Q: The target is poly(A) polymerase from Lachnospiraceae, or possibly one domain of it: MKVREIENPIKFFSIVDRCQGDVELVSGVGDCINLKSKVTQMYTLVNVFRCGYVRELELSVPNPSDRELIDRSL

The starting binder is an antibody Fv: VH: EVQLVESGGGLVKPGGSLKLSCAASGFTFKLAKMSWVRQTPEKRLEWVAMIYPLDGKKYYPDSVKGRFTISRDNAKNTLYLQMSSLRSEDTAMYYCARNVANKGLAYWGQGTLVTVSA VL: DIQMTQSPASQSASLGESVTITCLASQTIGKNLAWYQQKPGKSPQLLIYAADNLEDGVPSRFSGSGSGTKFSFKISSLQAEDFVSYYCQQFYSLPYTFGGGTKLEIK

The predicted pose of the binder on its target:
Amino acid sequence: MKVREIENPIKFFSIVDRCQGDVELVSGVGDCINLKSKVTQMYTLVNVFRCGYVRELELSVPNPSDRELIDRSL
Amino acid sequence: EVQLVESGGGLVKPGGSLKLSCAASGFTFKLAKMSWVRQTPEKRLEWVAMIYPLDGKKYYPDSVKGRFTISRDNAKNTLYLQMSSLRSEDTAMYYCARNVANKGLAYWGQGTLVTVSA
Amino acid sequence: DIQMTQSPASQSASLGESVTITCLASQTIGKNLAWYQQKPGKSPQLLIYAADNLEDGVPSRFSGSGSGTKFSFKISSLQAEDFVSYYCQQFYSLPYTFGGGTKLEIK
């Protein structure tokens, strides 16, 4: 699933933290980074959210209830 | 060019232990989601372990859970499978594979043979 | 766990013919299905991903279709090198599971 126009990384990670299952950030080369850990969120903040705003992220979210949570929150 | 080279297979008695290695190159190993897959003598394929990059979260099927441990050393670009309490049904060719989003197991090594026999 | 039922287990065909291999999933997997080719003594190689997308470098005579629970893999105009084994795999949920395989033989 694609998530667009992310202006607040703190809000984004708080939504991810409320997910029950894995939330994978997908790179352009197909790497899958699990955002359900602090080490991975820190990596993403430093390397992806450098300017505080992200136009688009590709997520893989296996749990259907988590997909609904992300959709209604972002 | 993605390359995956398995090693450490051999003959082992039931109840024994063995540690497999997979040397990886041609991609950013520390960011890759990696798996082990085995192929039995009857040619059936079975996924046996997966590890996430960064946080190192691990998953196993019930057939090997508690007996197998996947691990990684990002400094050496190496994936491991520690196998213990081995059984005859664990006899297989063991493959290292790189998971790619939307593609499944896009890259496979050549395999290393594990034979469990009295 | 999601069971993958692959049929047929073996198939004979002649050069230039077309063959179709089927995989059935025990529950919906959307399009989260891959097809692999395995030559004797070699590891599996990805041919088709996400049910119907050709991996780079795969000849266009290979194709896939389907979604949900029923999937088809087709080889048009069989070449000599195509008489090897084929497997489907779901990557929808853990544990990832494979079909039982199909051995394609020349006759």

Where does it sit?

A: The site spans strand residues, including E24, V26 and G30 through N34, the loop residues D22, V29 and S37, and the helical residues V39, T40 and Y43. All structures and binding outcomes here are predictions, not measurements. H: and L: mark the antibody's heavy and light chains, each numbered sequentially, and target residues have no prefix.

In CDR-H1, H:L31 rests on Y43, while H:K33 forms a salt bridge with E24 and touches C32. In CDR-H2, H:Y52 hydrogen-bonds to E24 and lies against N34, H:L54 meets I33 and Y43, and H:D55 sits against S37. In CDR-H3, H:R98 pairs with D31 and hydrogen-bonds to the V29 backbone. H:V100 touches G30, and H:A101 lies against V26 and G30, forming a backbone-to-backbone hydrogen bond with the latter.

Q: What does the first step, H:Y52→E/H:Y59→F/H:R98→Y, do?

A: The calculation strongly disfavors it, and the start remains the working design. No reliable bound arrangement emerges, so only the old contacts offer clues. Glutamate at H:52 would replace a hydrogen-bond donor with a negative charge beside E24, and tyrosine at H:98 cannot form a salt bridge with D31. H:Y59 has no stable contact to lose. The harm cannot be assigned to any one change.

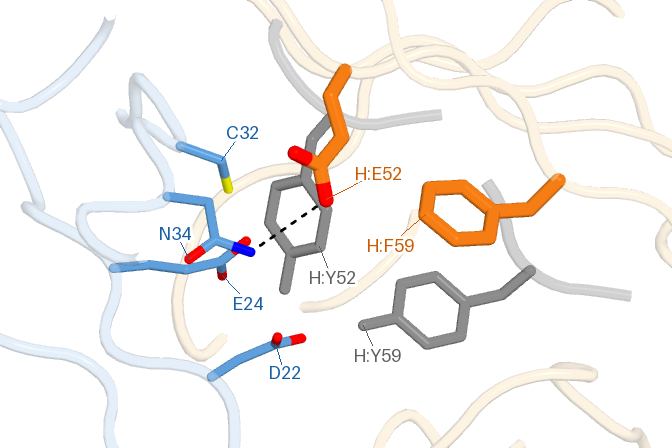
H:Y52→E/H:Y59→F near D22, E24, C32 and N34, with old side chains gray, new ones orange and target residues blue. Only one of the repeated predictions is pictured each time, with dashes for its possible hydrogen bonds; the discussion ignores those that don't recur across predictions.

Q: And H:L54→P/H:D55→W/H:Y59→H?

A: This variant is expected to be a much weaker binder and is set aside. Its placement is uncertain. Proline would remove leucine's reach toward I33 and Y43 and constrain CDR-H2, while tryptophan puts a large ring where a small aspartate meets S37. Either might be costly.

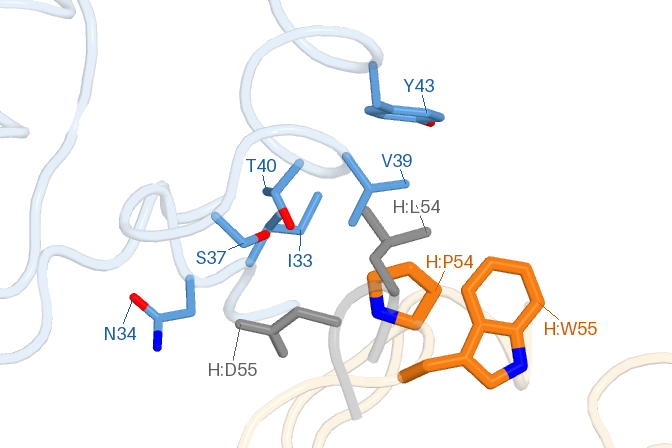
H:L54→P/H:D55→W overlaid on the earlier pose, near I33, S37 and Y43.

Q: How does H:L31→M fare?

A: It is favored by the calculation and enters the working design. Methionine keeps leucine's contact with Y43 and also reaches I33. Its longer, flexible side chain plausibly fits this hydrophobic patch better. Elsewhere, L:Y92 in CDR-L3 comes to rest on P62.

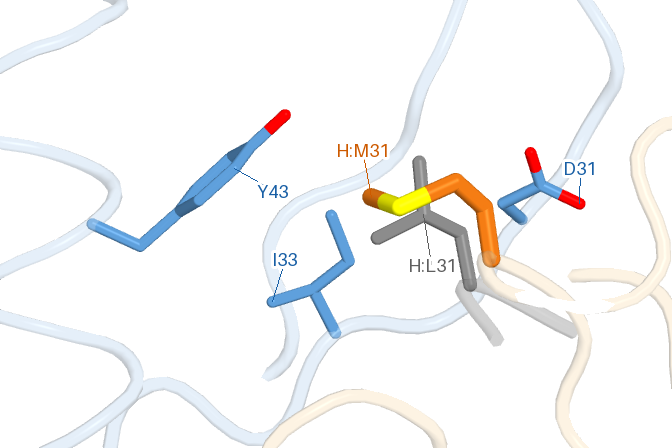
H:L31→M with D31, I33 and Y43.

Q: What comes of H:D55→L/H:N99→I?

A: A weaker binder is expected, so neither change stays. In the working design, H:D55 hydrogen-bonds to N34 and S37. Leucine cannot do that and finds no lasting contact. H:N99 in CDR-H3 only grazes G30 and C32, and isoleucine just grazes G30.

H:P53 gains packing against C32 and I33, and H:L54 against T40, but the H:R98 bond to V29 and the L:Y92 contact with P62 disappear. Losing the aspartate's hydrogen bonds is a likely cost, though this step does not isolate it.

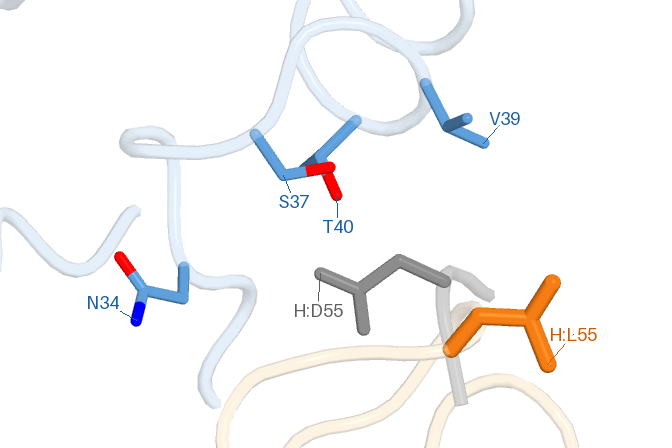
H:D55→L with N34, S37, V39 and T40.

Q: What about H:R98→K?

A: Predicted binding is about the same, and the working design keeps arginine. Lysine only brushes D31, giving up both the salt bridge and the hydrogen bond to V29. The contacts do not explain why this costs so little. Perhaps a flexible positive charge near D31 is enough.

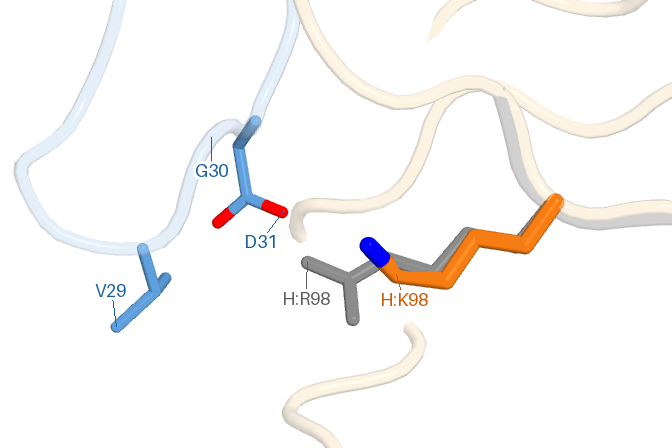
H:R98→K with V29, G30 and D31.

Q: Where does H:Y52→L/H:D55→T/H:N99→H lead?

A: To a variant the calculation heavily disfavors, so it is dropped. It has no dependable bound structure. Leucine cannot supply tyrosine's hydrogen bond to E24, and neutral threonine may not reproduce aspartate's bonds to N34 and S37. Histidine adds a ring where H:N99 hardly meets the target. Their separate effects are unknown.

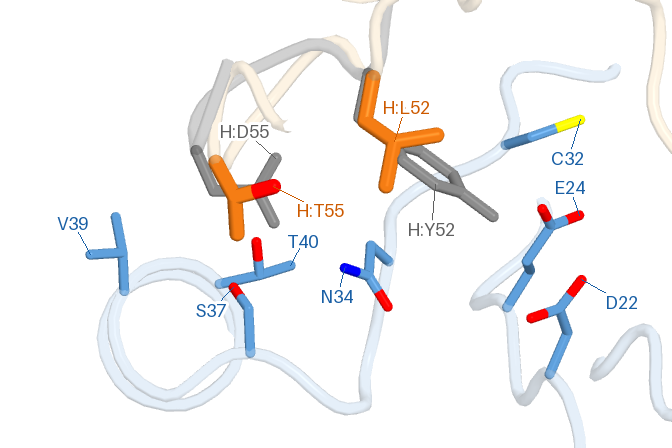
H:D55→T/H:Y52→L overlaid on the earlier pose, near E24, N34 and S37.

Q: What happens with H:P53→M?

A: The result is expected to be a far weaker binder, and proline stays. H:P53 makes only glancing contact with C32, yet this single change leaves no credible docked position. Lost contacts hardly explain that. A long side chain may crowd the target strand or reshape CDR-H2 between H:Y52 and H:L54.

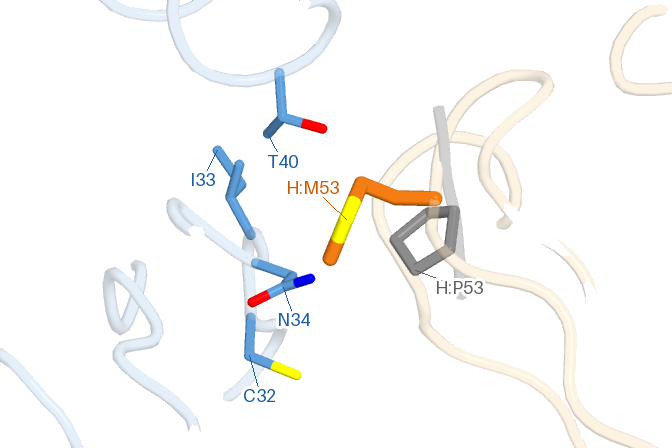
H:P53→M with C32, I33, N34 and T40.

Q: And H:R98→H?

A: The calculation disfavors it by a wide margin, and it is not kept. Arginine's contacts with D31 and V29 give way to an unresolved interface. Histidine is shorter and mostly uncharged at neutral pH. Since lysine is tolerated, positive charge and reach may matter more than arginine's exact bonds, a reading that also fits the earlier tyrosine variant.

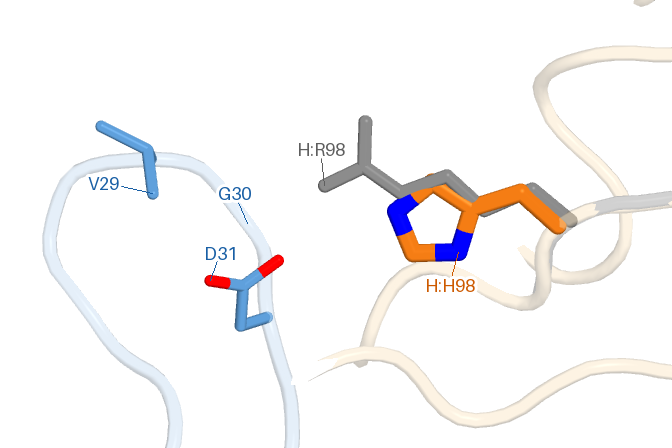
H:R98→H with V29, G30 and D31.

Q: How does H:Y52→W/H:P53→L/H:V100→I turn out?

A: Much weaker binding is predicted, leaving the working design as it is. The model cannot place this variant with confidence. Tryptophan is bulkier than tyrosine and lacks its hydroxyl for E24, and leucine at H:53 may cause the same trouble as methionine. Isoleucine slightly enlarges the side chain on G30, but its own effect cannot be read here.

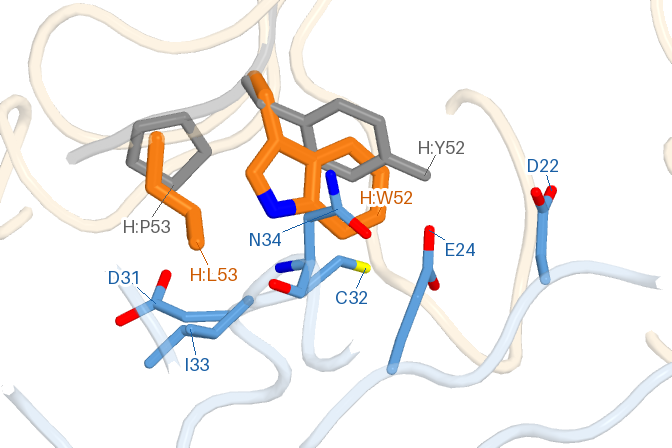
H:Y52→W/H:P53→L overlaid on the earlier pose, near E24, C32, I33 and N34.

Q: What does H:M31→Y/H:K33→N/H:K57→H give?

A: A variant that is sharply disfavored by the calculation and is not carried forward. No trustworthy complex emerges. Asparagine gives up the H:K33 salt bridge with E24, and a rigid tyrosine may not fit I33 and Y43 as methionine does. H:K57 in CDR-H2 only skims N34 and S37, so it has less to lose directly.

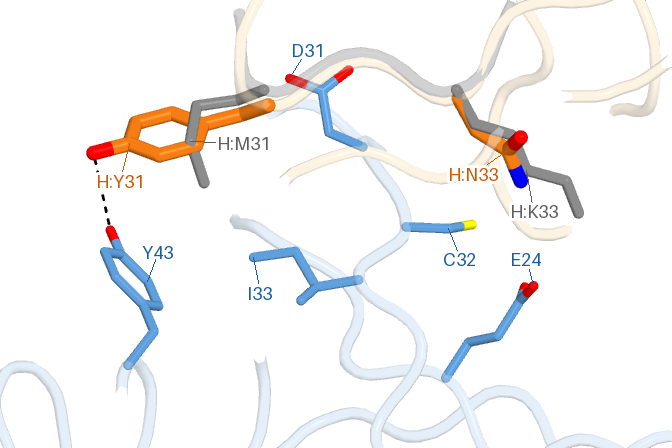
H:M31→Y/H:K33→N with E24, C32, I33 and Y43.

Q: What about H:Y52→L/L:N32→D?

A: This pair is expected to make a much weaker binder and is discarded. Again the bound position is uncertain. L:N32 in CDR-L1 scarcely reaches P62, whereas H:Y52 engages both E24 and N34. That makes the lost tyrosine the likelier cause, although the added negative charge could contribute.

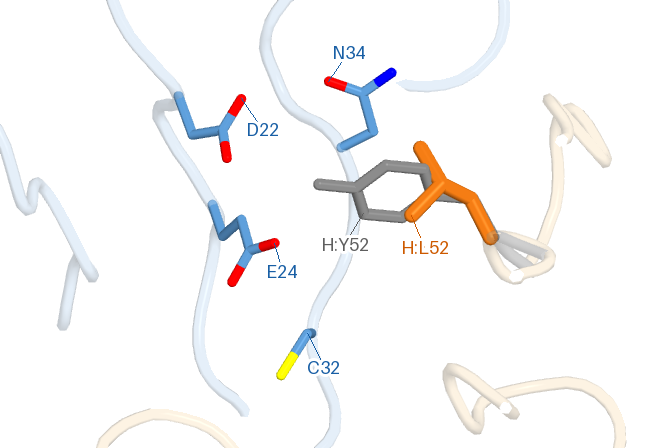
H:Y52→L overlaid on the earlier pose, near D22, E24, C32 and N34.

Q: And H:M31→I/H:P53→W/H:A101→S?

A: The calculation strongly disfavors the combination, so none of it is retained. There is no reliable structure to inspect. Isoleucine may lack methionine's reach across I33 and Y43, and serine adds a hydroxyl near V26 and G30, though it could keep the backbone bond. Tryptophan is a natural suspect, given what methionine alone does at H:53.

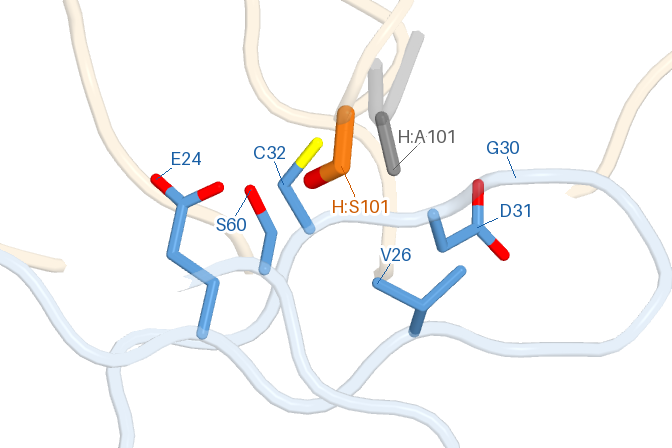
H:A101→S overlaid on the earlier pose, near V26, G30 and C32.

Q: How does H:V100→I/L:Y92→Q fare?

A: It is expected to be a stronger binder, and both changes join the working design. Isoleucine lies on G30 as valine does, while glutamine retains only a faint version of tyrosine's contact with P62. H:Y52 gains packing and a hydrogen bond with D22, and H:P53 settles against I33. Meanwhile, H:M31 loses I33, H:D55 loses its bond to N34, and H:R98 loses its bond to V29.

This mixed exchange does not clearly explain the gain, and neither change can take sole credit. It does suggest that H:V100→I was not the main problem in its earlier combination.

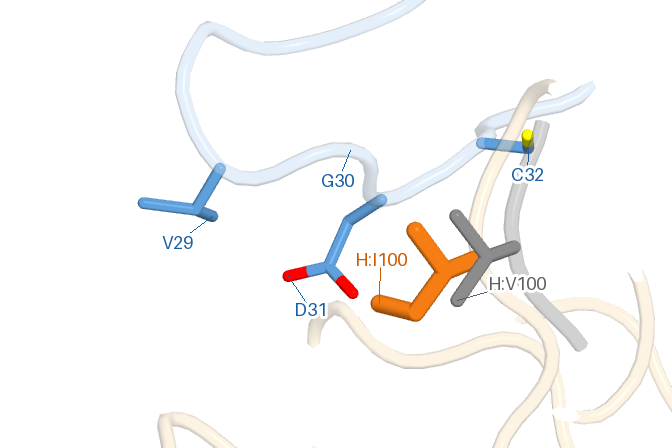
H:V100→I with V29, G30, D31 and C32.

Q: What comes of H:P53→G/H:L54→I/H:A101→N?

A: The calculation favors it, and all three changes are carried forward. Glycine loosens the proline's contact with I33. Isoleucine at H:54 keeps leucine's contacts, which by now include I33, T40 and Y43, and adds V39. Asparagine at H:101 preserves the V26 and G30 contacts and the backbone bond while extending to C32.

H:M31 regains I33, H:Y52 also reaches it, and H:D55 recovers its bond to N34. In exchange, H:Y52 leaves D22 and H:K33 leaves C32. Glycine may let the loop settle around the hydrophobic patch, consistent with the poor predictions for bulky residues at H:53, but the three effects are inseparable.

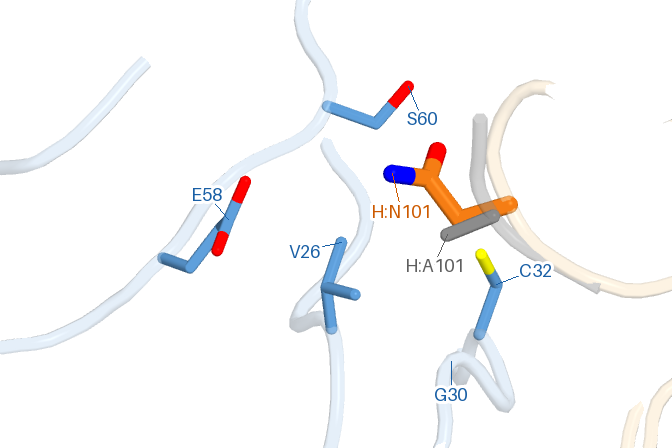
H:A101→N with V26, G30, C32, E58 and S60.

Q: What does H:I54→Q/H:D55→T do?

A: A far weaker binder is expected, and the working design stands. The variant has no convincing bound arrangement. Glutamine would bring a polar amide into the largely hydrophobic patch of I33, V39, T40 and Y43. Threonine replaces an aspartate that bonds to N34 and S37 and rests against V39. Both could hurt.

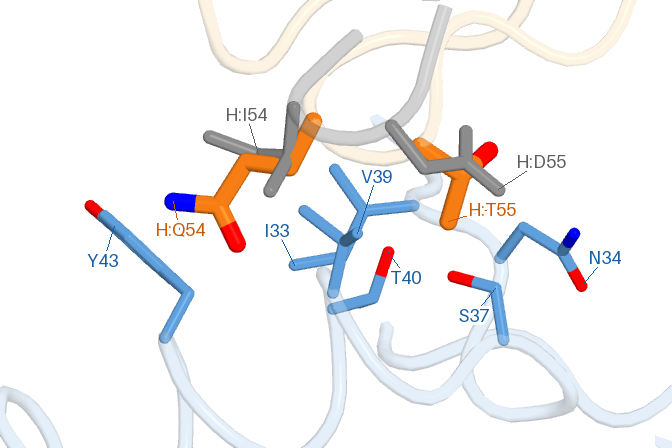
H:D55→T/H:I54→Q overlaid on the earlier pose, near I33, N34, S37, V39, T40 and Y43.

Q: Which design is best overall?

A: The one carrying H:L31→M/H:P53→G/H:L54→I/H:V100→I/H:A101→N/L:Y92→Q. It is expected to be a much stronger binder than the start, and its interface is modelled with confidence.

Its sequence is: VH: EVQLVESGGGLVKPGGSLKLSCAASGFTFKMAKMSWVRQTPEKRLEWVAMIYGIDGKKYYPDSVKGRFTISRDNAKNTLYLQMSSLRSEDTAMYYCARNINNKGLAYWGQGTLVTVSA VL: DIQMTQSPASQSASLGESVTITCLASQTIGKNLAWYQQKPGKSPQLLIYAADNLEDGVPSRFSGSGSGTKFSFKISSLQAEDFVSYYCQQFQSLPYTFGGGTKLEIK

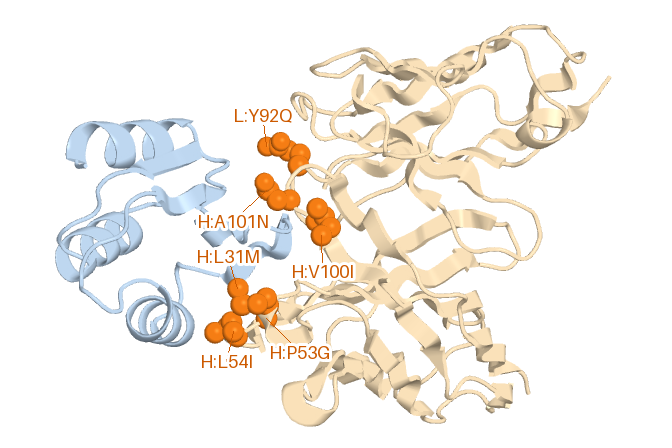
The whole final complex, with the target pale blue, the binder pale orange and side chains that differ from the start as orange spheres.

Q: What does this target want from a binder?

A: The predictions favor hydrophobic side chains over I33 and the helix, with methionine at H:31 reaching Y43 and isoleucine at H:54 covering V39, T40 and Y43. They favor lysine at H:33 and tyrosine at H:52 for E24, aspartate at H:55 for N34 and S37, and a long, positive side chain at H:98 near D31. Along the strand, the best design has isoleucine at H:100 on G30 and asparagine at H:101 against V26 and C32, with its backbone bonded to G30. H:53 appears to need a compact residue, glycine or proline.

The clearest things to avoid are a long side chain at H:53 and histidine at H:98. Variants that replace H:K33, H:Y52 or H:D55, or put proline or glutamine at H:54, are also disfavored, though each of those changes appears only alongside others.